Substitutions in an antibody Fv against the head-to-tail stopper

The target is the head-to-tail stopper, or possibly one domain of it: MNSSMKAKIAAITAAAEAKGIVAGGRVRLTGTERTGTVKRVEYNDIRVIWDEGSRQHPSITATWTGLHRLEPVT

The starting design is an antibody Fv with these variable domains: VH: EVQLVESGAEVKKPGSSVKVSCMASGGTISNYFFSWVRQAPGQGLEWMGGIILIRGIINYAQKFQGRVTITADASTSTVYMELSSLRSEDTAVYYCARGLEIIDGLYYRDNNNVWGQGTTVTVSS VL: QSALTQPASLSGSPGQSITISCSGSSSDDDDVDDVSWYQQHPGKAPKLIIYDVSRRPSGVSDRLSGSKSGTTASLTISGLQAEDEADYYCSSYVYGHILVFGGGTKLTVL

Predicted structure:
């Protein structure tokens, strides 16, 4: 992993932590009742393992999304 | 059904550049992950880079960083790949591929289910 | 050299099951977290047969299945048929948004 990628991962990790979103933490997709668990943070996005699949892909529970689409669940 | 139609075969000299186009006929490009993948004769698949236009995300394989440029034009539903400073080892078939639709900002990586027919680029003196 | 290691060739007889391995180069299982598999017949573009480790696209036979354990993803083809003779590639994202293909496996049906 090159230094530019490390810096970008560190920046998004810090932003996520500031929002209360960490690996293993519970999250909700903003504006919905859809909840899941953060698997990890990478370069530009966050991998989430959702409790249920979507209507379009009901059997797929893992996706990537931007931090702005996530809010913490307590 | 969407089809990805790539531009025609090219014969190039070492040191020149090639620009390959990939038009999504019967579909759009903004909400999809697009990849460029090449395959040299008798060799395996090699990812060059990818683009998600609606997210403004462009990524290149480290091997091609500095030589490859991927662009897109939503008004013509076309994705482009330009490879500069061509060498004989760049002789290959160049594929474009499209993934599943991005819905609600959620996406799946590495799910290229629609492929272009491939563009043969031959680099020789 | 690919960061994803596949056997160069495998063979099987009609009706047998075969498994193609795809091993990450690190001890971290993130290399195979969202692995895809592609099938390629001679002269054709690759076809997606498995994504997100185990998901089949519409139109792909349930004889093909994917799984992972540790740093290794696996593609299993049961009830081997002549049309399964092809090249098979695994792929995964590593280091953020860098996609890597395995070296490929030539499957022969004898």
């Amino acid at each position: 992993m090159n230094s530019s990628m490390k810096a970008k991962i560190a920046a998004i990790t810090a932003a996520a932590e500031a929002k209360g979103i960490v690996a293993g933490g519970r999250v909700r997709l903003t504006g919905t009742e859809r909840t899941g668990t953060v698997k990890r943070v990478e370069y530009n996005d966050i991998r989430v393992i959702w409790d249920e699949g979507s209507r379009q892909h009901p059997s797929i529970t893992a996706t990537w999304t931007g931090l702005h689409r996530l809010e913490p669940v307590t | 059904e969407v089809q990805l139609v790539e531009s025609g075969a090219e014969v190039k000299k070492p040191g020149s550049s090639v620009k390959v186009s990939c038009m999504a006929s019967g579909g759009t490009i903004s909400n999809y992950f697009f990849s460029w993948v090449r395959q040299a004769p008798g060799q395996g698949l090699e990812w060059m880079g990818g683009i998600i236009l609606i997210r403004g995300i462009i990524n290149y394989a480290q091997k091609f960083q500095g030589r490859v440029t991927i662009t897109a034009d939503a008004s013509t539903s076309t994705v482009y790949m330009e490879l500069s400073s061509l060498r004989s080892e760049d002789t290959a078939v160049y594929y474009c591929a499209r993934g599943l639709e991005i819905i609600d900002g959620l996406y799946y990586r590495d799910n290229n289910n629609v492929w272009g027919q491939g563009t043969t680029v031959t680099v020789s003196s | 050299q690919s960061a994803l290691t596949q056997p160069a060739s495998l063979s099987g007889s009609p009706g047998q099951s075969i498994t193609i391995s795809c091993s990450g180069s690190s001890s971290d299982d993130d290399d195979v977290d969202d692995v895809s598999w592609y099938q390629q017949h001679p002269g054709k573009a690759p076809k997606l047969i498995i994504y997100d480790v185990s998901r089949r696209p519409s139109g792909v036979s349930d004889r093909l299945s994917g799984s992972k354990s540790g740093t290794t993803a696996s593609l299993t083809i049961s009830g081997l048929q002549a049309e399964d003779e092809a090249d098979y590639y695994c792929s995964s994202y590593v280091y953020g948004h860098i996609l890597v293909f395995g070296g490929g496996t030539k499957l022969t049906v004898l």

The structures and outcomes here are all computational, with every effect on binding predicted by a model rather than measured. Residues are numbered sequentially along each chain, without a standard antibody scheme.

In the starting pose, CDR-H3 lies along the target strand from A62 to T65. Heavy-chain L106 packs against target L29, W50, T63 and T65, while heavy-chain Y107 pairs its backbone with target W64. Heavy-chain R55 and R109 form salt bridges with target D45 and E42, respectively. Nearby, light-chain D30, D33 and D34 face a basic patch made of target K39, R40 and R47. Each variant is built on, and compared with, the current lead, initially this design.

1. Heavy-chain Y108D with light-chain I98V ranks worse than the starting design. Heavy-chain Y108 rests on target I60 and T63, whereas light-chain I98 only grazes target M5. The variant has no reliable pose, so its contacts cannot be read. Replacing a packed ring with a small acid may be costly, but the two effects cannot be separated.

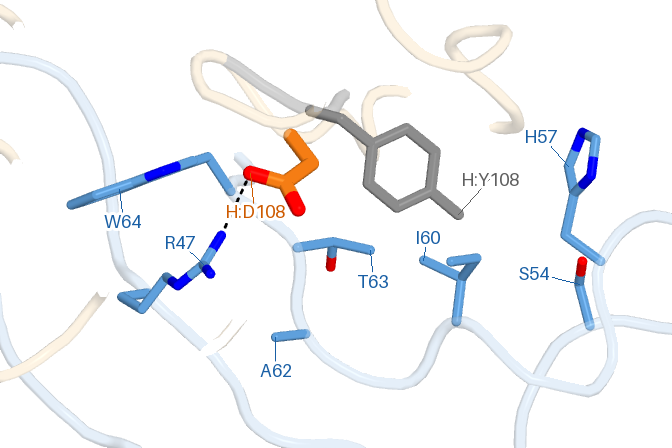
Heavy-chain Y108D near target I60, A62 and T63, with the old side chain in gray, the new one in orange and target residues in blue. In every panel, a dashed line is a polar contact in that particular model; the discussion ignores those that don't recur across predictions.

2. Light-chain D33E is predicted to be tolerated, with no clear gain, so the lead stays. Aspartate forms salt bridges with target K39, R40 and R47. The longer glutamate keeps those to K39 and R47 and still lies against R40, while light-chain D34 loses its bridge to target R47. These flexible basic side chains seem able to accommodate either acid.

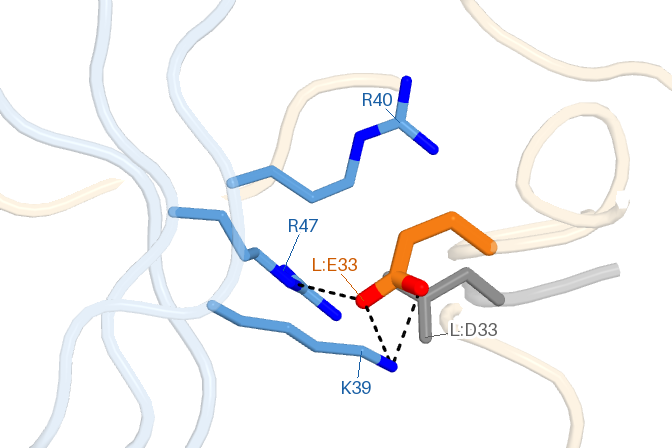
Light-chain D33E with target K39, R40 and R47.

3. Heavy-chain N111M with light-chain Y95R is expected to help, and the pair becomes the current lead. Heavy-chain N111 has no lasting contact, but methionine reaches target I60, a suitable nonpolar partner. Light-chain position 95 trades packing on target M1 and M5 for a place near target R40, where like charges would ordinarily repel. Elsewhere, light-chain Y93 and I98 gain packing on target W64 and Y43, respectively. Added packing may outweigh the repulsion, though neither substitution can be credited alone.

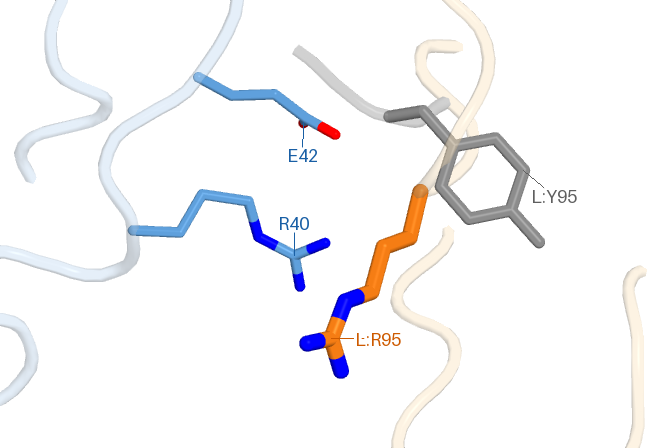
Light-chain Y95R near target R40 and E42, with the old binder laid onto the new pose.

4. Light-chain Y93D is favored by the calculation and is carried forward. The tyrosine hydrogen bonds to target R40 and E42 and packs against them and W64. Aspartate stays against target W64 and adds a hydrogen bond to it, along with a salt bridge to R47 and a backbone hydrogen bond to R40. Heavy-chain R109 also recovers its bridge to target E42. A compact acid probably suits this basic neighborhood better than a ring.

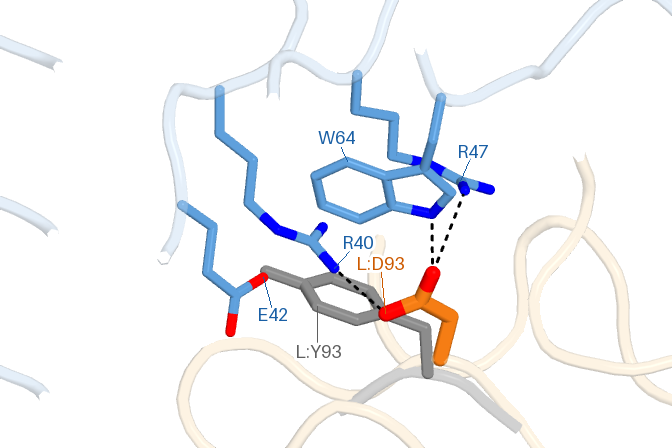
Light-chain Y93D among target R40, E42, R47 and W64.

5. Heavy-chain Y107I is expected to reduce affinity and is dropped. Isoleucine preserves the backbone pairing with target W64, but loses the tyrosine's hydrogen bond to D45 and its packing on D45 and W64. The ring and hydroxyl therefore appear to contribute something that backbone pairing cannot supply.

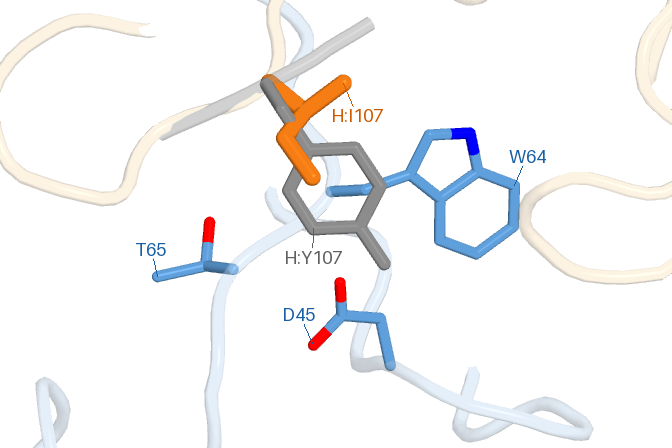
Heavy-chain Y107I with target D45, W64 and T65.

6. Heavy-chain Y108R is predicted to be strongly advantageous, giving a new lead. The tyrosine's packing on target H57, I60 and T63 gives way to a hydrogen bond from arginine to the backbone of target A62. A long, flexible donor is well suited to reaching a backbone carbonyl, although this exchange alone hardly explains so large a gain.

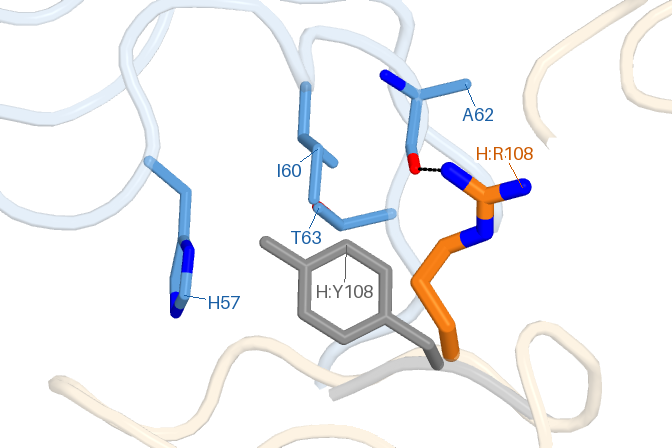
Heavy-chain Y108R beside target H57, I60, A62 and T63.

7. Light-chain D93F ranks worse, so aspartate stays. Phenylalanine packs on target R40, E42 and W64 but cannot keep the hydrogen bond to W64. Light-chain G96 and H97 also lose backbone hydrogen bonds in the target's E42–Y43 stretch. With both tyrosine and phenylalanine ranking below aspartate, this site seems to prefer a small polar group to aromatic bulk.

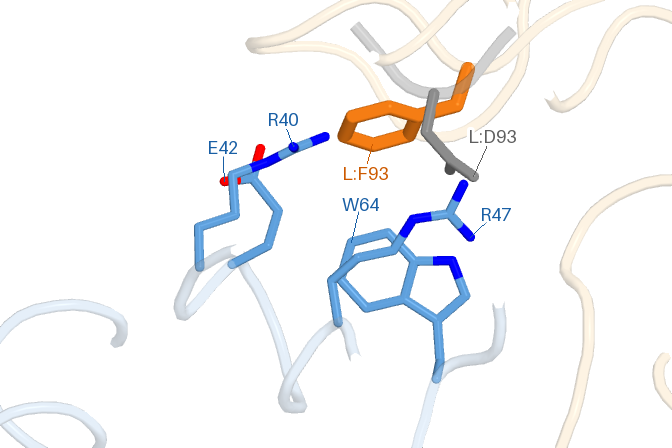
Light-chain D93F among target R40, E42, R47 and W64.

8. The calculation strongly disfavors heavy-chain R109Y, and the lead is unchanged. Both side chains pack on target W64, so direct contacts say little about the drop. Removing a positive charge near target E42 may matter, as may the loss of light-chain G96's backbone hydrogen bonds to target E42 and Y43.

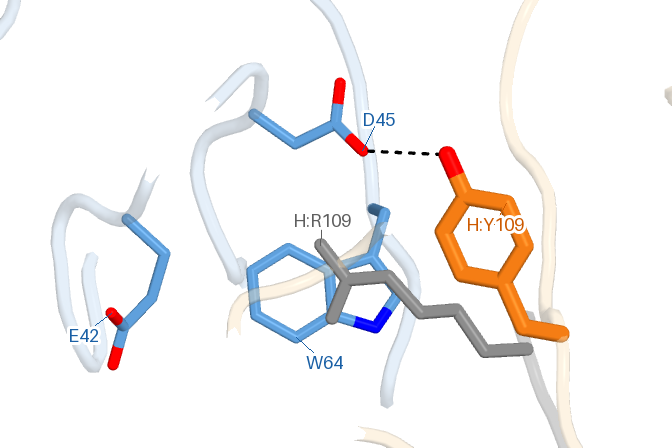
Heavy-chain R109Y with target E42, D45 and W64.

9. Heavy-chain R108W is expected to hurt considerably and is not kept. Tryptophan still hydrogen bonds to the backbone of target A62 and adds packing on H57, I60 and T63. That hydrogen bond is thus unlikely to be arginine's whole advantage; its charge or flexibility may count too. A richer set of contacts need not mean a better design.

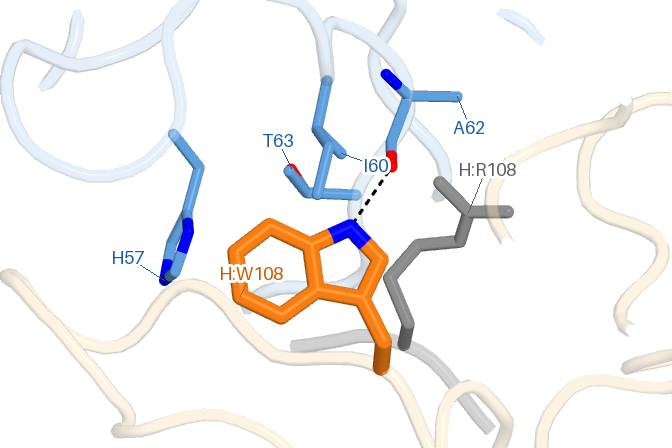
Heavy-chain R108W beside target H57, I60, A62 and T63.

10. Light-chain D30E ranks about level with the current lead, which is retained. Aspartate forms salt bridges with target K39 and R40, whereas glutamate finds no stable partner. Those bridges may be dispensable, or their loss may be offset elsewhere, since heavy-chain R109 gains one with target E42.

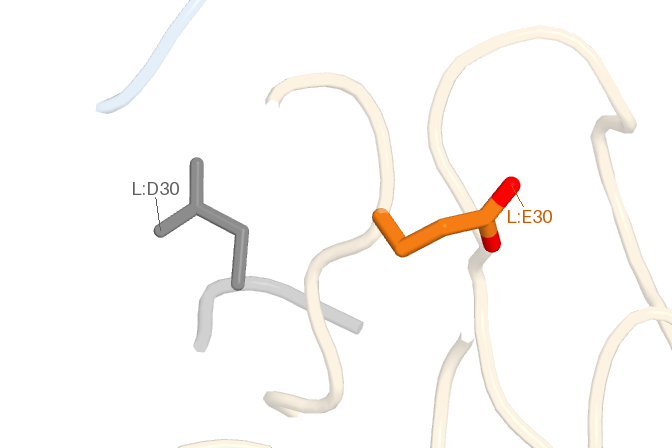
Light-chain D30E, with the old binder laid onto the new pose and no target residue near enough to draw.

11. Heavy-chain R109I/M111V is disfavored by the calculation and is set aside. In the lead, arginine lies against target W64 and methionine against target I60. Neither replacement holds a contact, suggesting that these shorter, branched side chains lack the reach. How much each contributes to the decline is unknown.

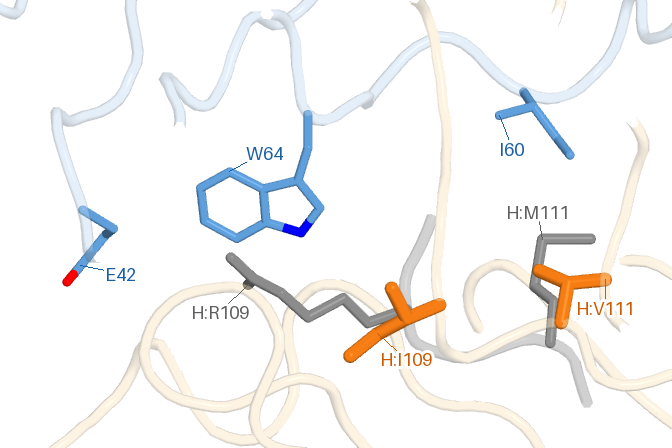
Heavy-chain R109I/M111V with target E42, I60 and W64.

12. Heavy-chain R108A ranks far worse, so arginine remains. Alanine loses the hydrogen bond to target A62 and offers no contact in return, and neighboring heavy-chain R109 comes away from target W64. This suggests that arginine's advantage over tyrosine involves more than the removal of a bulky ring.

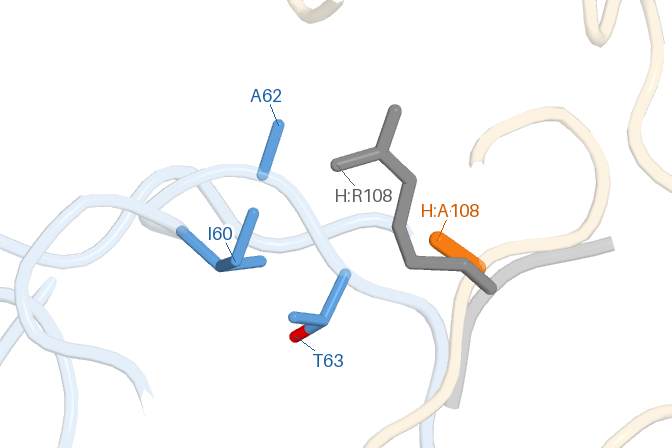
Heavy-chain R108A with target I60, A62 and T63.

13. Heavy-chain G105A with light-chain D30T is predicted to be highly damaging, and both are discarded. Alanine keeps the backbone hydrogen bond to target T65 and adds contact with target R69, while threonine loses the salt bridges to target K39 and R40. Light-chain D30E lost the same bridges without penalty, so strain from replacing glycine is plausible. However, threonine also removes a charge, and neither substitution is tested alone.

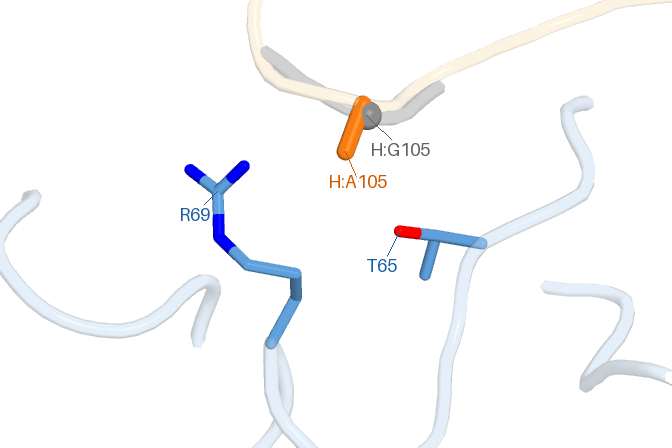
Heavy-chain G105A with target T65 and R69.

14. Heavy-chain Y107P is expected to reduce affinity sharply and is not adopted. The pose shifts, the contacts with target D45 and W64 disappear, and proline settles against target H57. Proline has no backbone NH to donate and restricts the loop's shape. Losing the backbone pairing probably explains why it fares worse than isoleucine, which kept it.

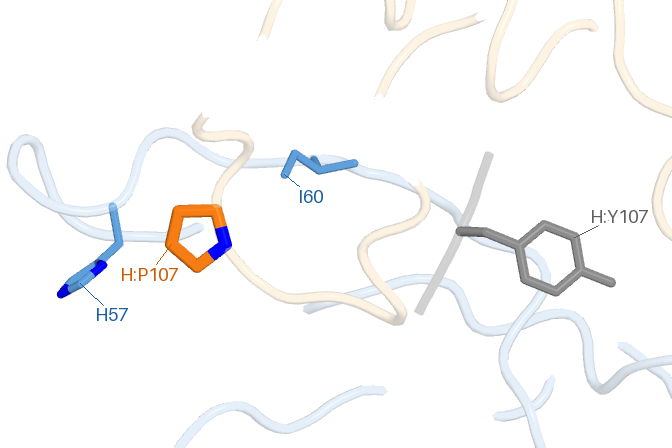
Heavy-chain Y107P near target H57 and I60, with the old binder laid onto the new pose.

15. Heavy-chain R108F with light-chain R95E ranks far below the current lead, which stands. Phenylalanine packs on target I60 and T63 but loses the hydrogen bond to A62. Glutamate stays against target R40 and removes the pairing of like charges, yet light-chain G96 and H97 lose their backbone hydrogen bonds to target Y43. The result fits the poorer showing of other rings at heavy-chain 108, but leaves the effect of light-chain R95E unresolved.

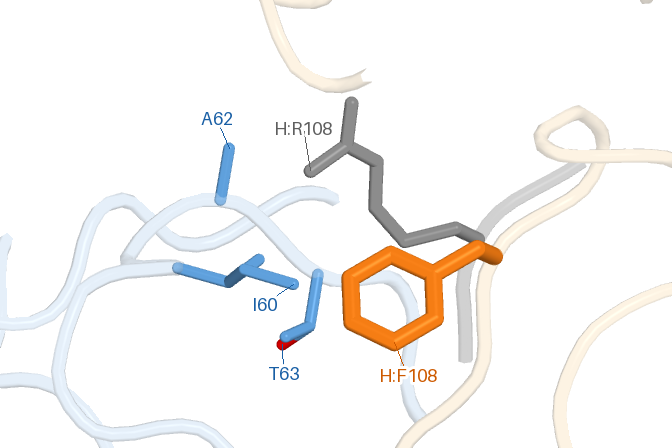
Heavy-chain R108F with target I60, A62 and T63.

The best design is variant 6, carrying heavy-chain Y108R/N111M and light-chain Y93D/Y95R. It ranks far above the start, and its interface is predicted with confidence: VH: EVQLVESGAEVKKPGSSVKVSCMASGGTISNYFFSWVRQAPGQGLEWMGGIILIRGIINYAQKFQGRVTITADASTSTVYMELSSLRSEDTAVYYCARGLEIIDGLYRRDMNNVWGQGTTVTVSS VL: QSALTQPASLSGSPGQSITISCSGSSSDDDDVDDVSWYQQHPGKAPKLIIYDVSRRPSGVSDRLSGSKSGTTASLTISGLQAEDEADYYCSSDVRGHILVFGGGTKLTVL

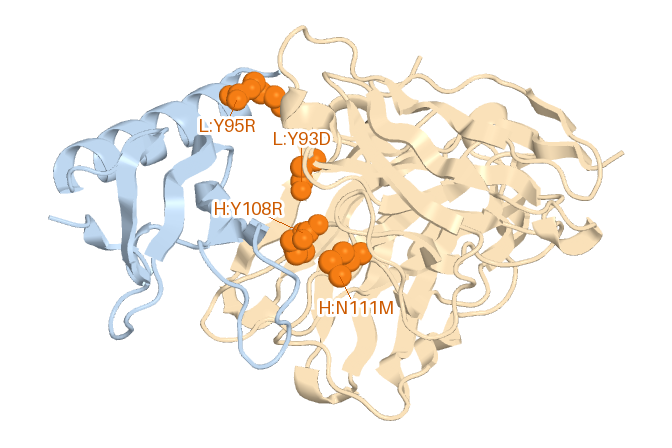
The final complex, with the target in pale blue, the binder in pale orange and side chains that differ from the start as orange spheres.

Against this target, the predictions favor a CDR-H3 that follows the A62–T65 strand. They favor tyrosine at heavy-chain 107, pairing with target W64 and hydrogen bonding to D45, arginine at 108 reaching the backbone of target A62, and arginine at 109 against target W64. Heavy-chain L106 supplies nonpolar packing, though it is never varied. Heavy-chain M111 on target I60 and light-chain R95 are supported only as a pair.

On the light chain, the predictions favor a small acid at 93, beside target W64 and the basic patch, and accept either aspartate or glutamate at 30 or 33. They argue against isoleucine and especially proline at heavy-chain 107, rings or alanine at 108, tyrosine at 109, and rings at light-chain 93. Keeping glycine at heavy-chain 105 is the cautious choice.